Side-chain swaps in a nanobody against a Lactococcus phage gp6-like head-tail connector protein

The binder covers a largely helical surface of the Lactococcus phage gp6-like head-tail connector protein, where acidic and basic side chains lie beside hydrophobic ones. All structures and binding effects described here are computed, and none is measured.

Target sequence: MDLKEYKEQIKEKLEFLQEPQKPDDAAYMKHYEMVLDFVIDKVLNDVSLYTHIPIEEFPDSIFQTIVMLASNFIDSFGLINDEETNANQDIKEISEGDTKVVYADKRLRLQQSLSSSSINGNFTALLNSVRRLP

Starting nanobody: QVQLQESGGGLVQAGGSLRLSCAASGSISGISVMGWYRQAPGKQRELVAAILRRGKTFYANSVKGRFTISRDNAANTVYLQMNSLKPEDTAVYYCNVDQFTAGGFIAAYWGQGTQVTVSS

Co-folded model of the target and the binder:
Amino acid sequence: MDLKEYKEQIKEKLEFLQEPQKPDDAAYMKHYEMVLDFVIDKVLNDVSLYTHIPIEEFPDSIFQTIVMLASNFIDSFGLINDEETNANQDIKEISEGDTKVVYADKRLRLQQSLSSSSINGNFTALLNSVRRLP
Amino acid sequence: QVQLQESGGGLVQAGGSLRLSCAASGSISGISVMGWYRQAPGKQRELVAAILRRGKTFYANSVKGRFTISRDNAANTVYLQMNSLKPEDTAVYYCNVDQFTAGGFIAAYWGQGTQVTVSS
């Protein structure tokens, strides 16, 4: 498989699921694209480690699972469209929890996301069906 | 570590063209963005153009259609072709690389800047 083309296919789907809020803002879009590239690489590596399959040997059957894991990972850490860091509705965000938690630094969120697995329990059944033994 | 060296700035008349170059020394691997920012006197530094390793480009609205960013990955060099220059384009232009590091954060590297002056 052509890994460069495979990543582009994932990114195309991910751009649909995780639409940018400021598509006309070049600085925003630069960061948006870097986050997508990061998440794609993260998920590919996590799935490879989980399944014991080298990335270049992934079966076609897990493509959509990879896309959904990436999209869910972005949502879980607010990596792209985080209204809390935009601070438009501080009262709304305060009502959802501790104020200090709501104002987490983007760099801290990226660091926290690196230490977390992208493998979601909702998808482990499919991943287990293709998983290789050592 | 990445070090950046800009060249190609100078004085040009309105309607003219300049081509900026920025050579990066050191290792640029993995997920990275190369680009150009500018800062006019009394203003904040602003993104002008950026380009991903895979070639996708981003432009500030004020330069779309006039400026073209390109990148030579083998030479670790980014170029900014600036056409139809206006006095409002007068600024110090800074080369930039943003890169994900092995530590899991984005490191930003900056050149020293090159002056572009557009006379009327």

Residues are numbered sequentially along each chain, without an antibody numbering scheme. Swaps are always in the binder, whose recognition loops are CDR1, CDR2 and CDR3. Each candidate is built on and compared with the baseline, the best design so far. The first baseline is the starting nanobody, which has no reliable docked position.

Candidate 1. Phe58Tyr adds a hydroxyl to a CDR2 ring with no assignable contacts. The variant shows poorer predicted binding and is set aside. It also lacks a dependable pose, so contacts cannot explain the decline.

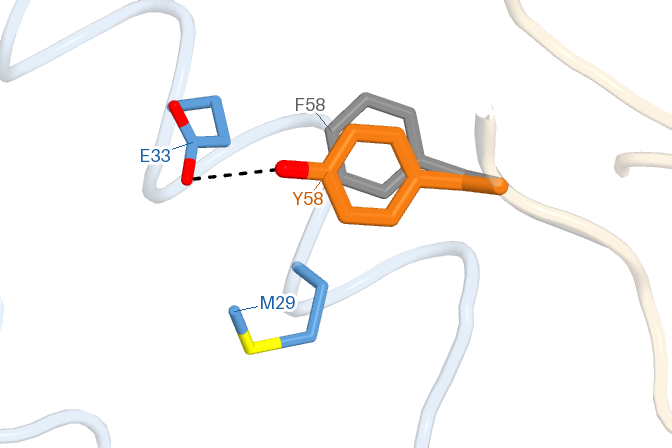
Phe58Tyr with target Met29 and Glu33, the old side chain in gray, the new one in orange and target residues in blue. In every panel, a dashed line is a polar contact in that particular model; the discussion ignores those that don't recur across predictions.

Candidate 2. Ile31Leu in CDR1, Tyr59Phe in CDR2, and Phe100Leu and Gly104Glu in CDR3 alter residues with no established partners. Under these swaps, predicted affinity goes down, and the starting design stays. The placement remains uncertain, and no single swap can be blamed.

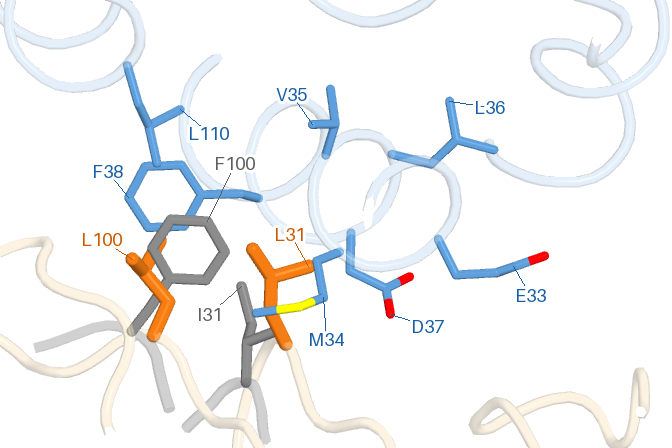
Ile31Leu and Phe100Leu with target residues including Met34, Asp37 and Phe38.

Candidate 3. Asp98Glu lengthens an acidic CDR3 side chain, so far without known contacts, by one methylene. The result is a predicted affinity gain, and this candidate becomes the baseline. A credible pose emerges, with Glu98 forming a salt bridge to target Lys30 and resting against target Met34. The extra reach probably lets the carboxylate meet the lysine.

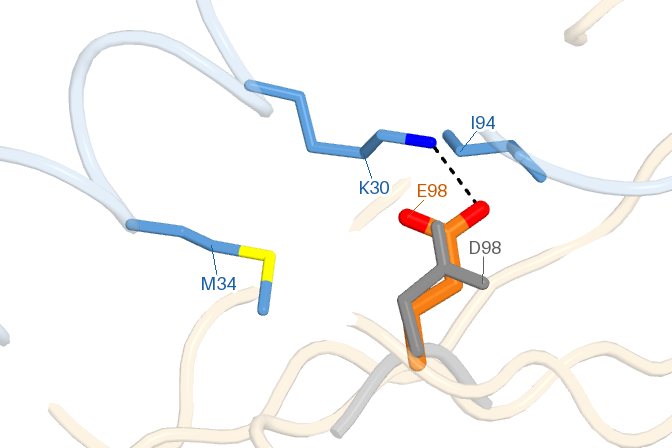
Asp98Glu with target Lys30, Met34 and Ile94.

Candidate 4. Ile31Val shortens a CDR1 residue lying on target Asp37 and Phe38, and Glu98Lys reverses the charge facing target Lys30. Gly104Asn and Ile106His change CDR3 residues that graze target Leu114 and target His31 and Met34, respectively. It would seem that the set leaves predicted affinity far lower, so the baseline stands. No reliable pose remains. Repulsion between the two lysines is a plausible, though not isolated, cause.

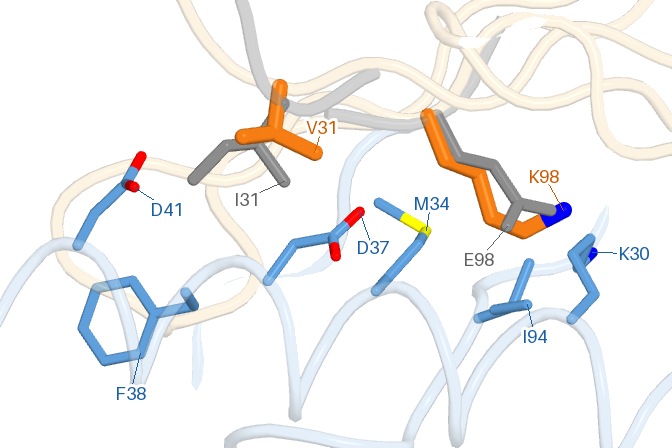
Ile31Val and Glu98Lys with target residues including Lys30, Met34, Asp37 and Phe38.

Candidate 5. Leu52Gly removes a CDR2 side chain that brushes target Glu33, Met34 and Asp37. In CDR3, Glu98Arg replaces the partner of target Lys30, and Phe105Trp enlarges a ring lying against target Arg107 and Gln111. We would expect binding much weaker than the baseline's, and the swaps are dropped. The pose becomes indeterminate, perhaps again because a positive charge faces the lysine.

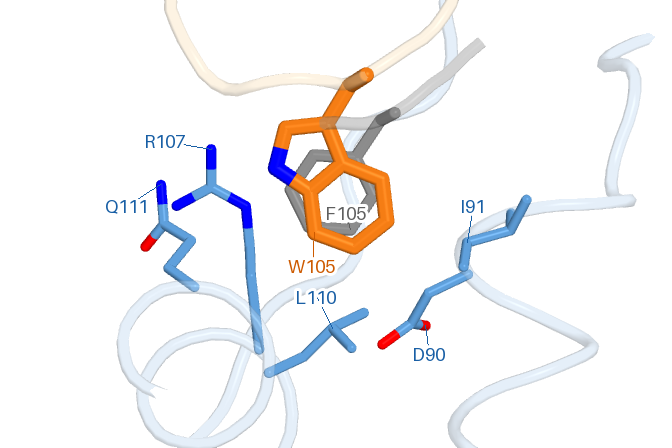
Phe105Trp with target residues including Arg107, Leu110 and Gln111.

Candidate 6. Ile31Pro alters the contact with target Asp37 and Phe38, and Gly103Phe enlarges a CDR3 residue skimming target Gln111 and Leu114. Arg54Tyr removes a CDR2 arginine that pairs with target Glu8, Glu33 and Asp37 but presses against the like-charged target Lys11. The variant shows far poorer predicted binding and is discarded. It cannot be placed with confidence. Proline and the loss of glycine may restrict the loops, but the three effects are inseparable.

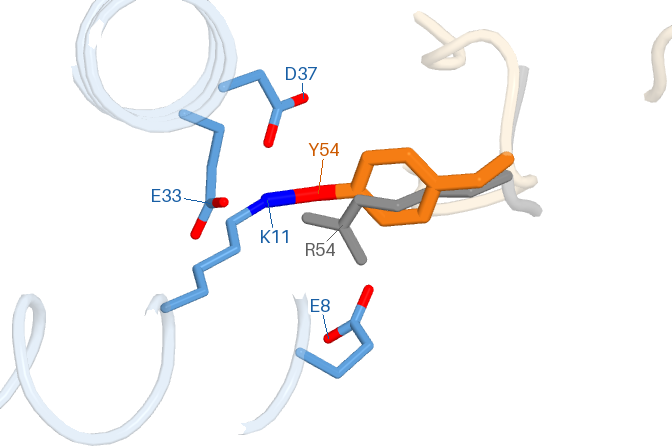
Arg54Tyr with target Glu8, Lys11, Glu33 and Asp37.

Candidate 7. Val33Phe enlarges a CDR1 residue set against target Lys30 and Met34. Tyr59Ile changes a marginal contact with target Ala26, and Ala107Val a CDR3 residue with no steady partner. Under this combination, predicted affinity drops sharply, and the baseline is kept. No dependable pose is found, possibly because the ring at binder position 33 crowds the target helix.

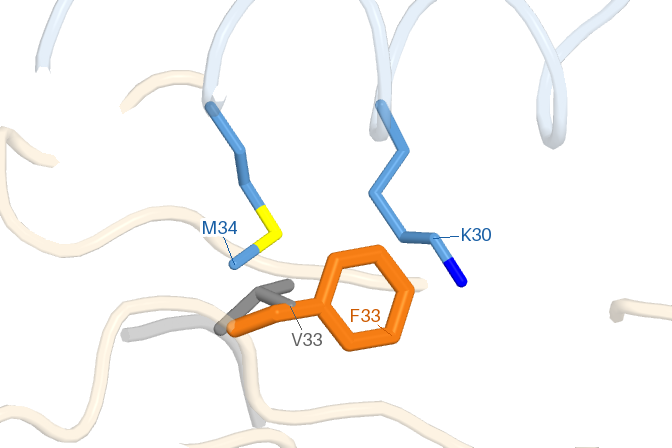
Val33Phe with target Lys30 and Met34.

Candidate 8. Arg54Ser removes the arginine between the three target acids and target Lys11. In CDR3, Phe100Ile alters the contact with target Met34 and Phe38, Phe105Tyr that with target Arg107 and Gln111, and Ile106Leu a light touch on target His31 and Met34. The outcome is a predicted gain in affinity, and all four swaps enter the baseline. The pose shifts: Ser54 has no steady partner, Ile100 keeps both hydrophobic contacts, and Tyr105 and Leu106 lie against target Arg107. The salt bridges of binder Arg54 thus appear dispensable here. Relief of repulsion or a better CDR3 fit may compensate.

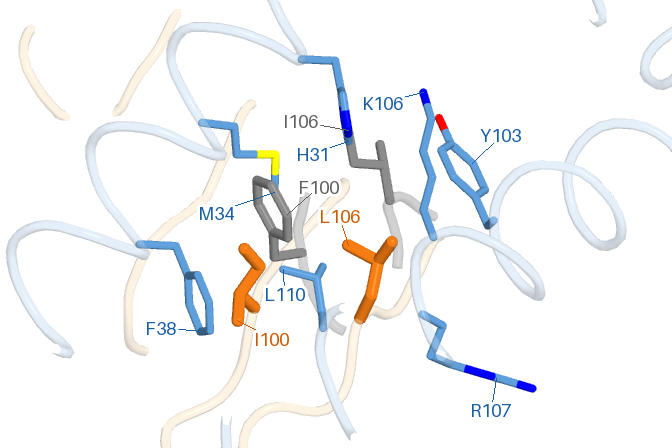
Phe100Ile and Ile106Leu with target residues including Met34, Phe38, Arg107 and Leu110.

Candidate 9. Ile28Thr changes a CDR1 residue without steady contacts, Val33Ala trims the side chain on target Lys30 and Met34, and Leu52Met replaces one that grazes target Glu33 and Asp37. It would seem that these swaps leave predicted affinity higher, and all three are carried forward. Thr28 remains unengaged, Ala33 keeps target Met34, and Met52 settles on target Lys30 and Glu33. The pose moves, taking binder Ile31 off target Met34, Asp37 and Phe38. In exchange, binder Arg53 pairs with target Asp41, Phe58 reaches target Ala26, and Asn96 hydrogen-bonds to target Lys30. A small residue beside a flexible one may allow closer seating.

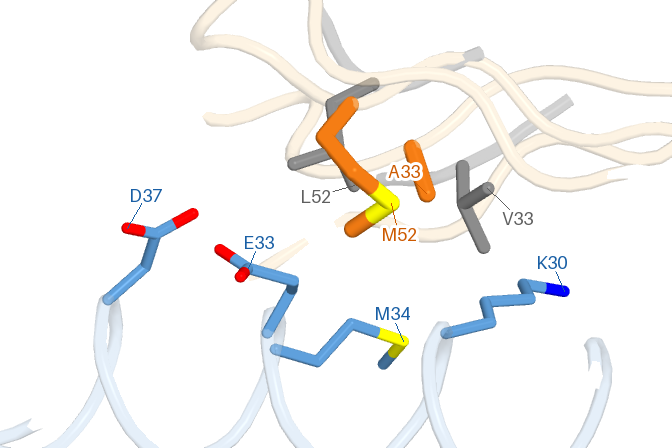
Leu52Met and Val33Ala with target Lys30, Glu33, Met34 and Asp37.

Candidate 10. Lys56Gln neutralizes a CDR2 lysine that bridges target Glu15 and Glu33, close to target Lys11. Phe58Tyr modifies the ring on target Ala26, Met29, Lys30 and Glu33, and Asn96Tyr replaces a CDR3 hydrogen-bond partner of target Lys30. Expected binding is much weaker than the baseline's, and none is retained. The pose is no longer reliable, and either lost polar contacts or added bulk could be responsible.

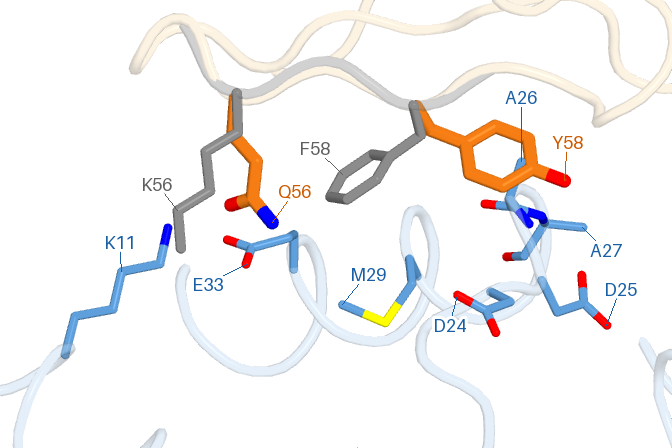
Phe58Tyr and Lys56Gln with target residues including Lys11, Ala26, Met29 and Glu33.

Candidate 11. Ala33Phe alone replaces the methyl group that meets target Met34. The variant shows far poorer predicted binding, leaving the baseline in place. As in candidate 7, no convincing pose results. This position probably has room for alanine or valine but not for a ring.

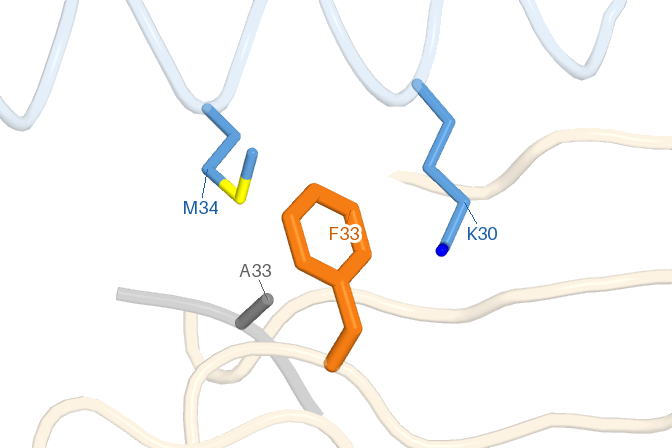
Ala33Phe with target Lys30 and Met34.

Candidate 12. Lys56Tyr removes the bridges to target Glu15 and Glu33. Tyr59Ile and Gly104Phe alter faint contacts with target Ala26 and with target Phe38, Gln111 and Leu114, respectively. Leu106Trp enlarges a residue that lies on target Arg107 and Leu110 and makes a backbone hydrogen bond to target Gln111. Under these swaps, predicted affinity goes down, and they are not adopted. Tyr56 has no steady partner and Ile59 stays marginal, while Phe104 spreads over target Phe38, Asp41, Lys42, Asn45 and Leu114, and Trp106 over target His31, Met34, Val35 and Leu110. The pose shifts, separating binder Ala33, Met52 and Arg53 from target Met34, Lys30 and Asp41, respectively. The new packing apparently does not repay these losses.

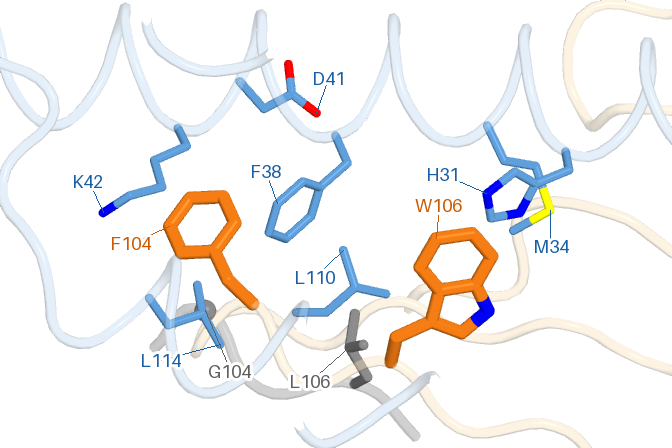
Leu106Trp and Gly104Phe with target residues including His31, Met34, Phe38 and Leu114.

Candidate 13. Asn96Gln lengthens the amide that hydrogen-bonds to target Lys30. This gives a large predicted affinity loss, and asparagine stays. The bond survives, but the binder moves. Its Tyr109 meets target Val101, its Trp110 forms a backbone hydrogen bond with target Lys100, and its Arg45 comes near that same like-charged lysine. Binder Met52, Arg53 and Phe58 lose target Lys30, Asp41 and Ala26, respectively. The longer side chain may keep its bond only by displacing CDR2.

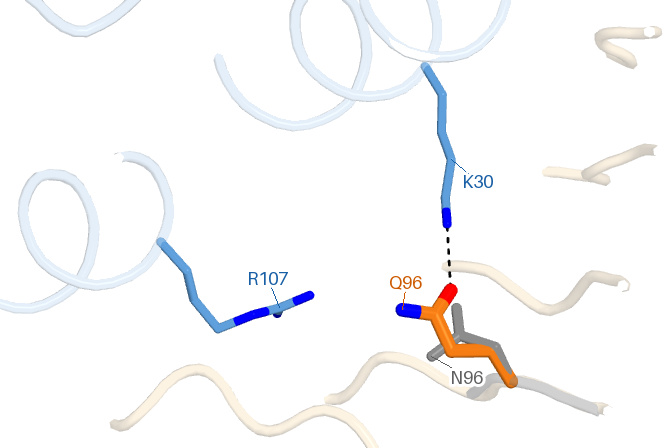
Asn96Gln with target Lys30 and Arg107.

Candidate 14. Ser32Asp in CDR1 and Ser54Asp in CDR2 acidify light contacts with target Met34 and with target Glu8 and Lys11, respectively. Leu106Trp replaces the leucine on target Arg107, Leu110 and Gln111, and Ala108Ile enlarges a CDR3 residue skimming target Arg107. It would seem that the set leaves predicted affinity lower, so the baseline holds. Asp32 stays peripheral, while Asp54 pairs with target Lys11 but sits near the acidic target Glu8 and Asp37. Trp106 packs as in candidate 12, and Ile108 bonds backbone to backbone with target Val102. Despite other new contacts, the shifted pose loses the same ones at binder Ala33, Met52 and Arg53, suggesting, without isolating, a role for the tryptophan.

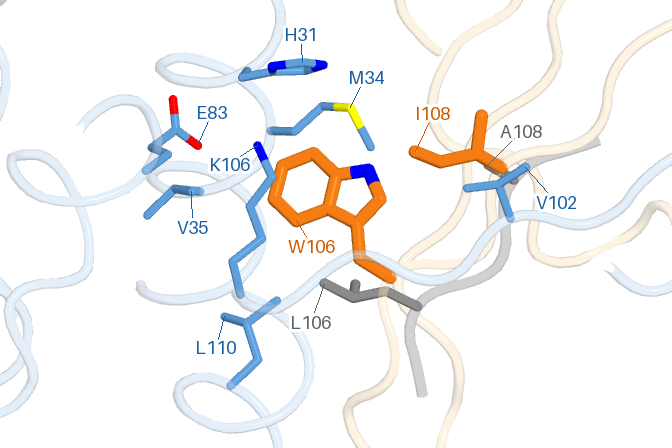
Leu106Trp and Ala108Ile with target residues including His31, Met34, Val102 and Leu110.

Candidate 15. Glu98Gln removes the charge from a residue that now bridges target Lys30 and Arg107 and rests on target Met34. We would expect binding far weaker than the baseline's, and glutamate is kept. No reliable pose remains. Because glutamine is nearly the same size, the negative charge itself is probably what matters.

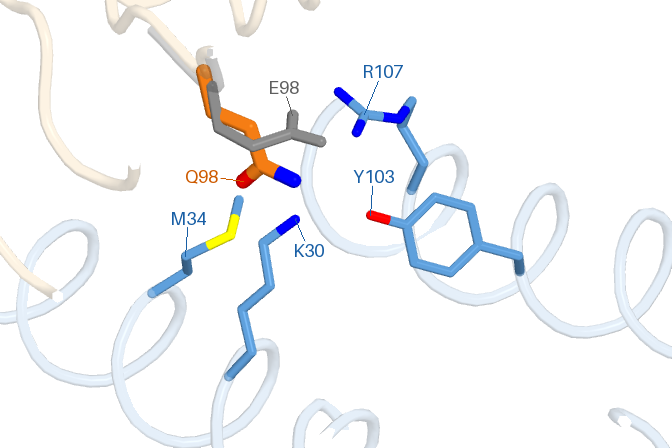
Glu98Gln with target Lys30, Met34, Tyr103 and Arg107.

Candidate 16. Tyr59Phe alters the slight contact with target Ala26, Glu98Ile replaces the acid between target Lys30 and Arg107, and Leu106Ile reshapes the residue on target Arg107, Leu110 and Gln111. The variant shows much poorer predicted binding and is dropped. Its placement is unresolved, and losing the carboxylate could suffice to explain this, given candidate 15.

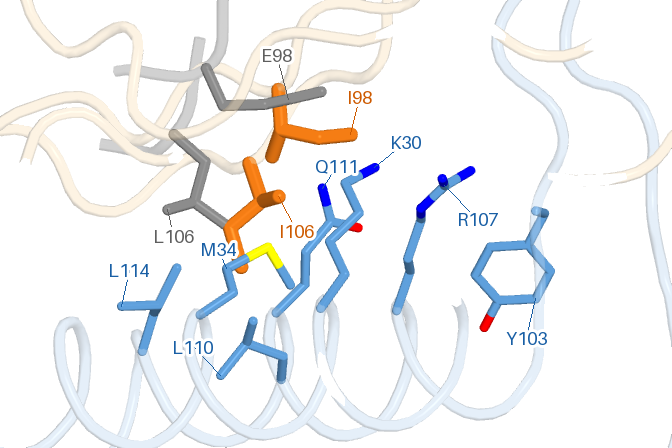
Leu106Ile and Glu98Ile with target residues including Lys30, Met34, Arg107 and Leu110.

Candidate 17. Thr28Ile changes an unengaged residue, Met52Asn shortens the side chain on target Lys30 and Glu33, and Ala107Leu enlarges one brushing target Arg107. Under these swaps, predicted affinity falls steeply, and the baseline is unchanged. Ile28 finds no steady partner, Asn52 only grazes target Glu33 and Asp37, and Leu107 meets target Tyr103. The shifted binder gains contacts at target Met34, Thr99 and Val102, but its Ala33 and Glu98 leave target Met34 and its Phe58 leaves target Ala26. Loss of the methionine's packing may contribute.

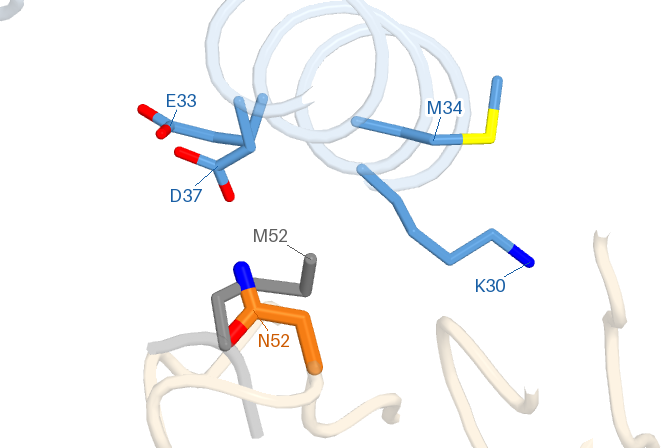
Met52Asn with target Lys30, Glu33, Met34 and Asp37.

The best design overall is candidate 9, which combines Ile28Thr, Val33Ala, Leu52Met, Arg54Ser, Asp98Glu, Phe100Ile, Phe105Tyr and Ile106Leu. Its predicted binding is far better than the starting nanobody's, with moderate confidence in the modelled interface.

Final nanobody: QVQLQESGGGLVQAGGSLRLSCAASGSTSGISAMGWYRQAPGKQRELVAAIMRSGKTFYANSVKGRFTISRDNAANTVYLQMNSLKPEDTAVYYCNVEQITAGGYLAAYWGQGTQVTVSS

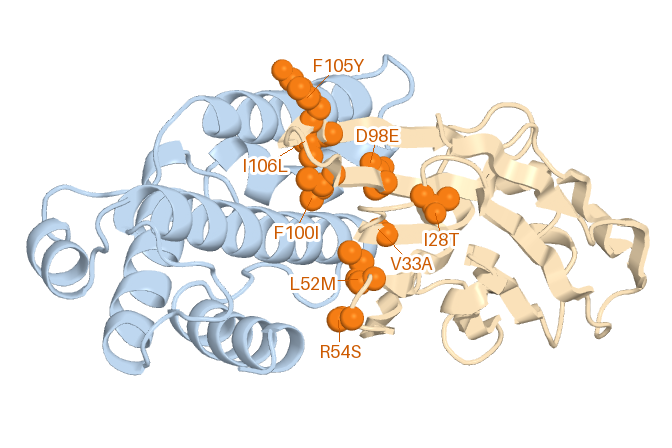
The whole final complex, with the target in pale blue, the binder in pale orange and side chains differing from the start as orange spheres.

The predictions favor a binder organized around target Lys30. Binder Glu98 pairs with it and with target Arg107, Asn96 and framework Tyr37 hydrogen-bond to it, and Ala50, Met52 and Phe58 pack against it. Single swaps give the clearest preferences in the binder: a long acid at position 98, a short amide at 96 and a small side chain at 33, facing target Met34.

Support for the surrounding positions comes mainly from modelled contacts and combined swaps. Binder Leu47 and Phe58 cover target Ala26, Ile100 meets target Phe38, and Leu106 lies on target Arg107 and Leu110, all suggesting nonpolar side chains of moderate size. Basic residues at binder positions 53 and 56 suit target Asp41 and target Glu15 and Glu33, respectively. The predictions disfavor a neutral or positive residue at binder position 98, a ring at 33, a longer side chain at 96 and, less certainly, tyrosine at 58 or bulky CDR3 additions that gain contacts while pulling CDR2 off the target.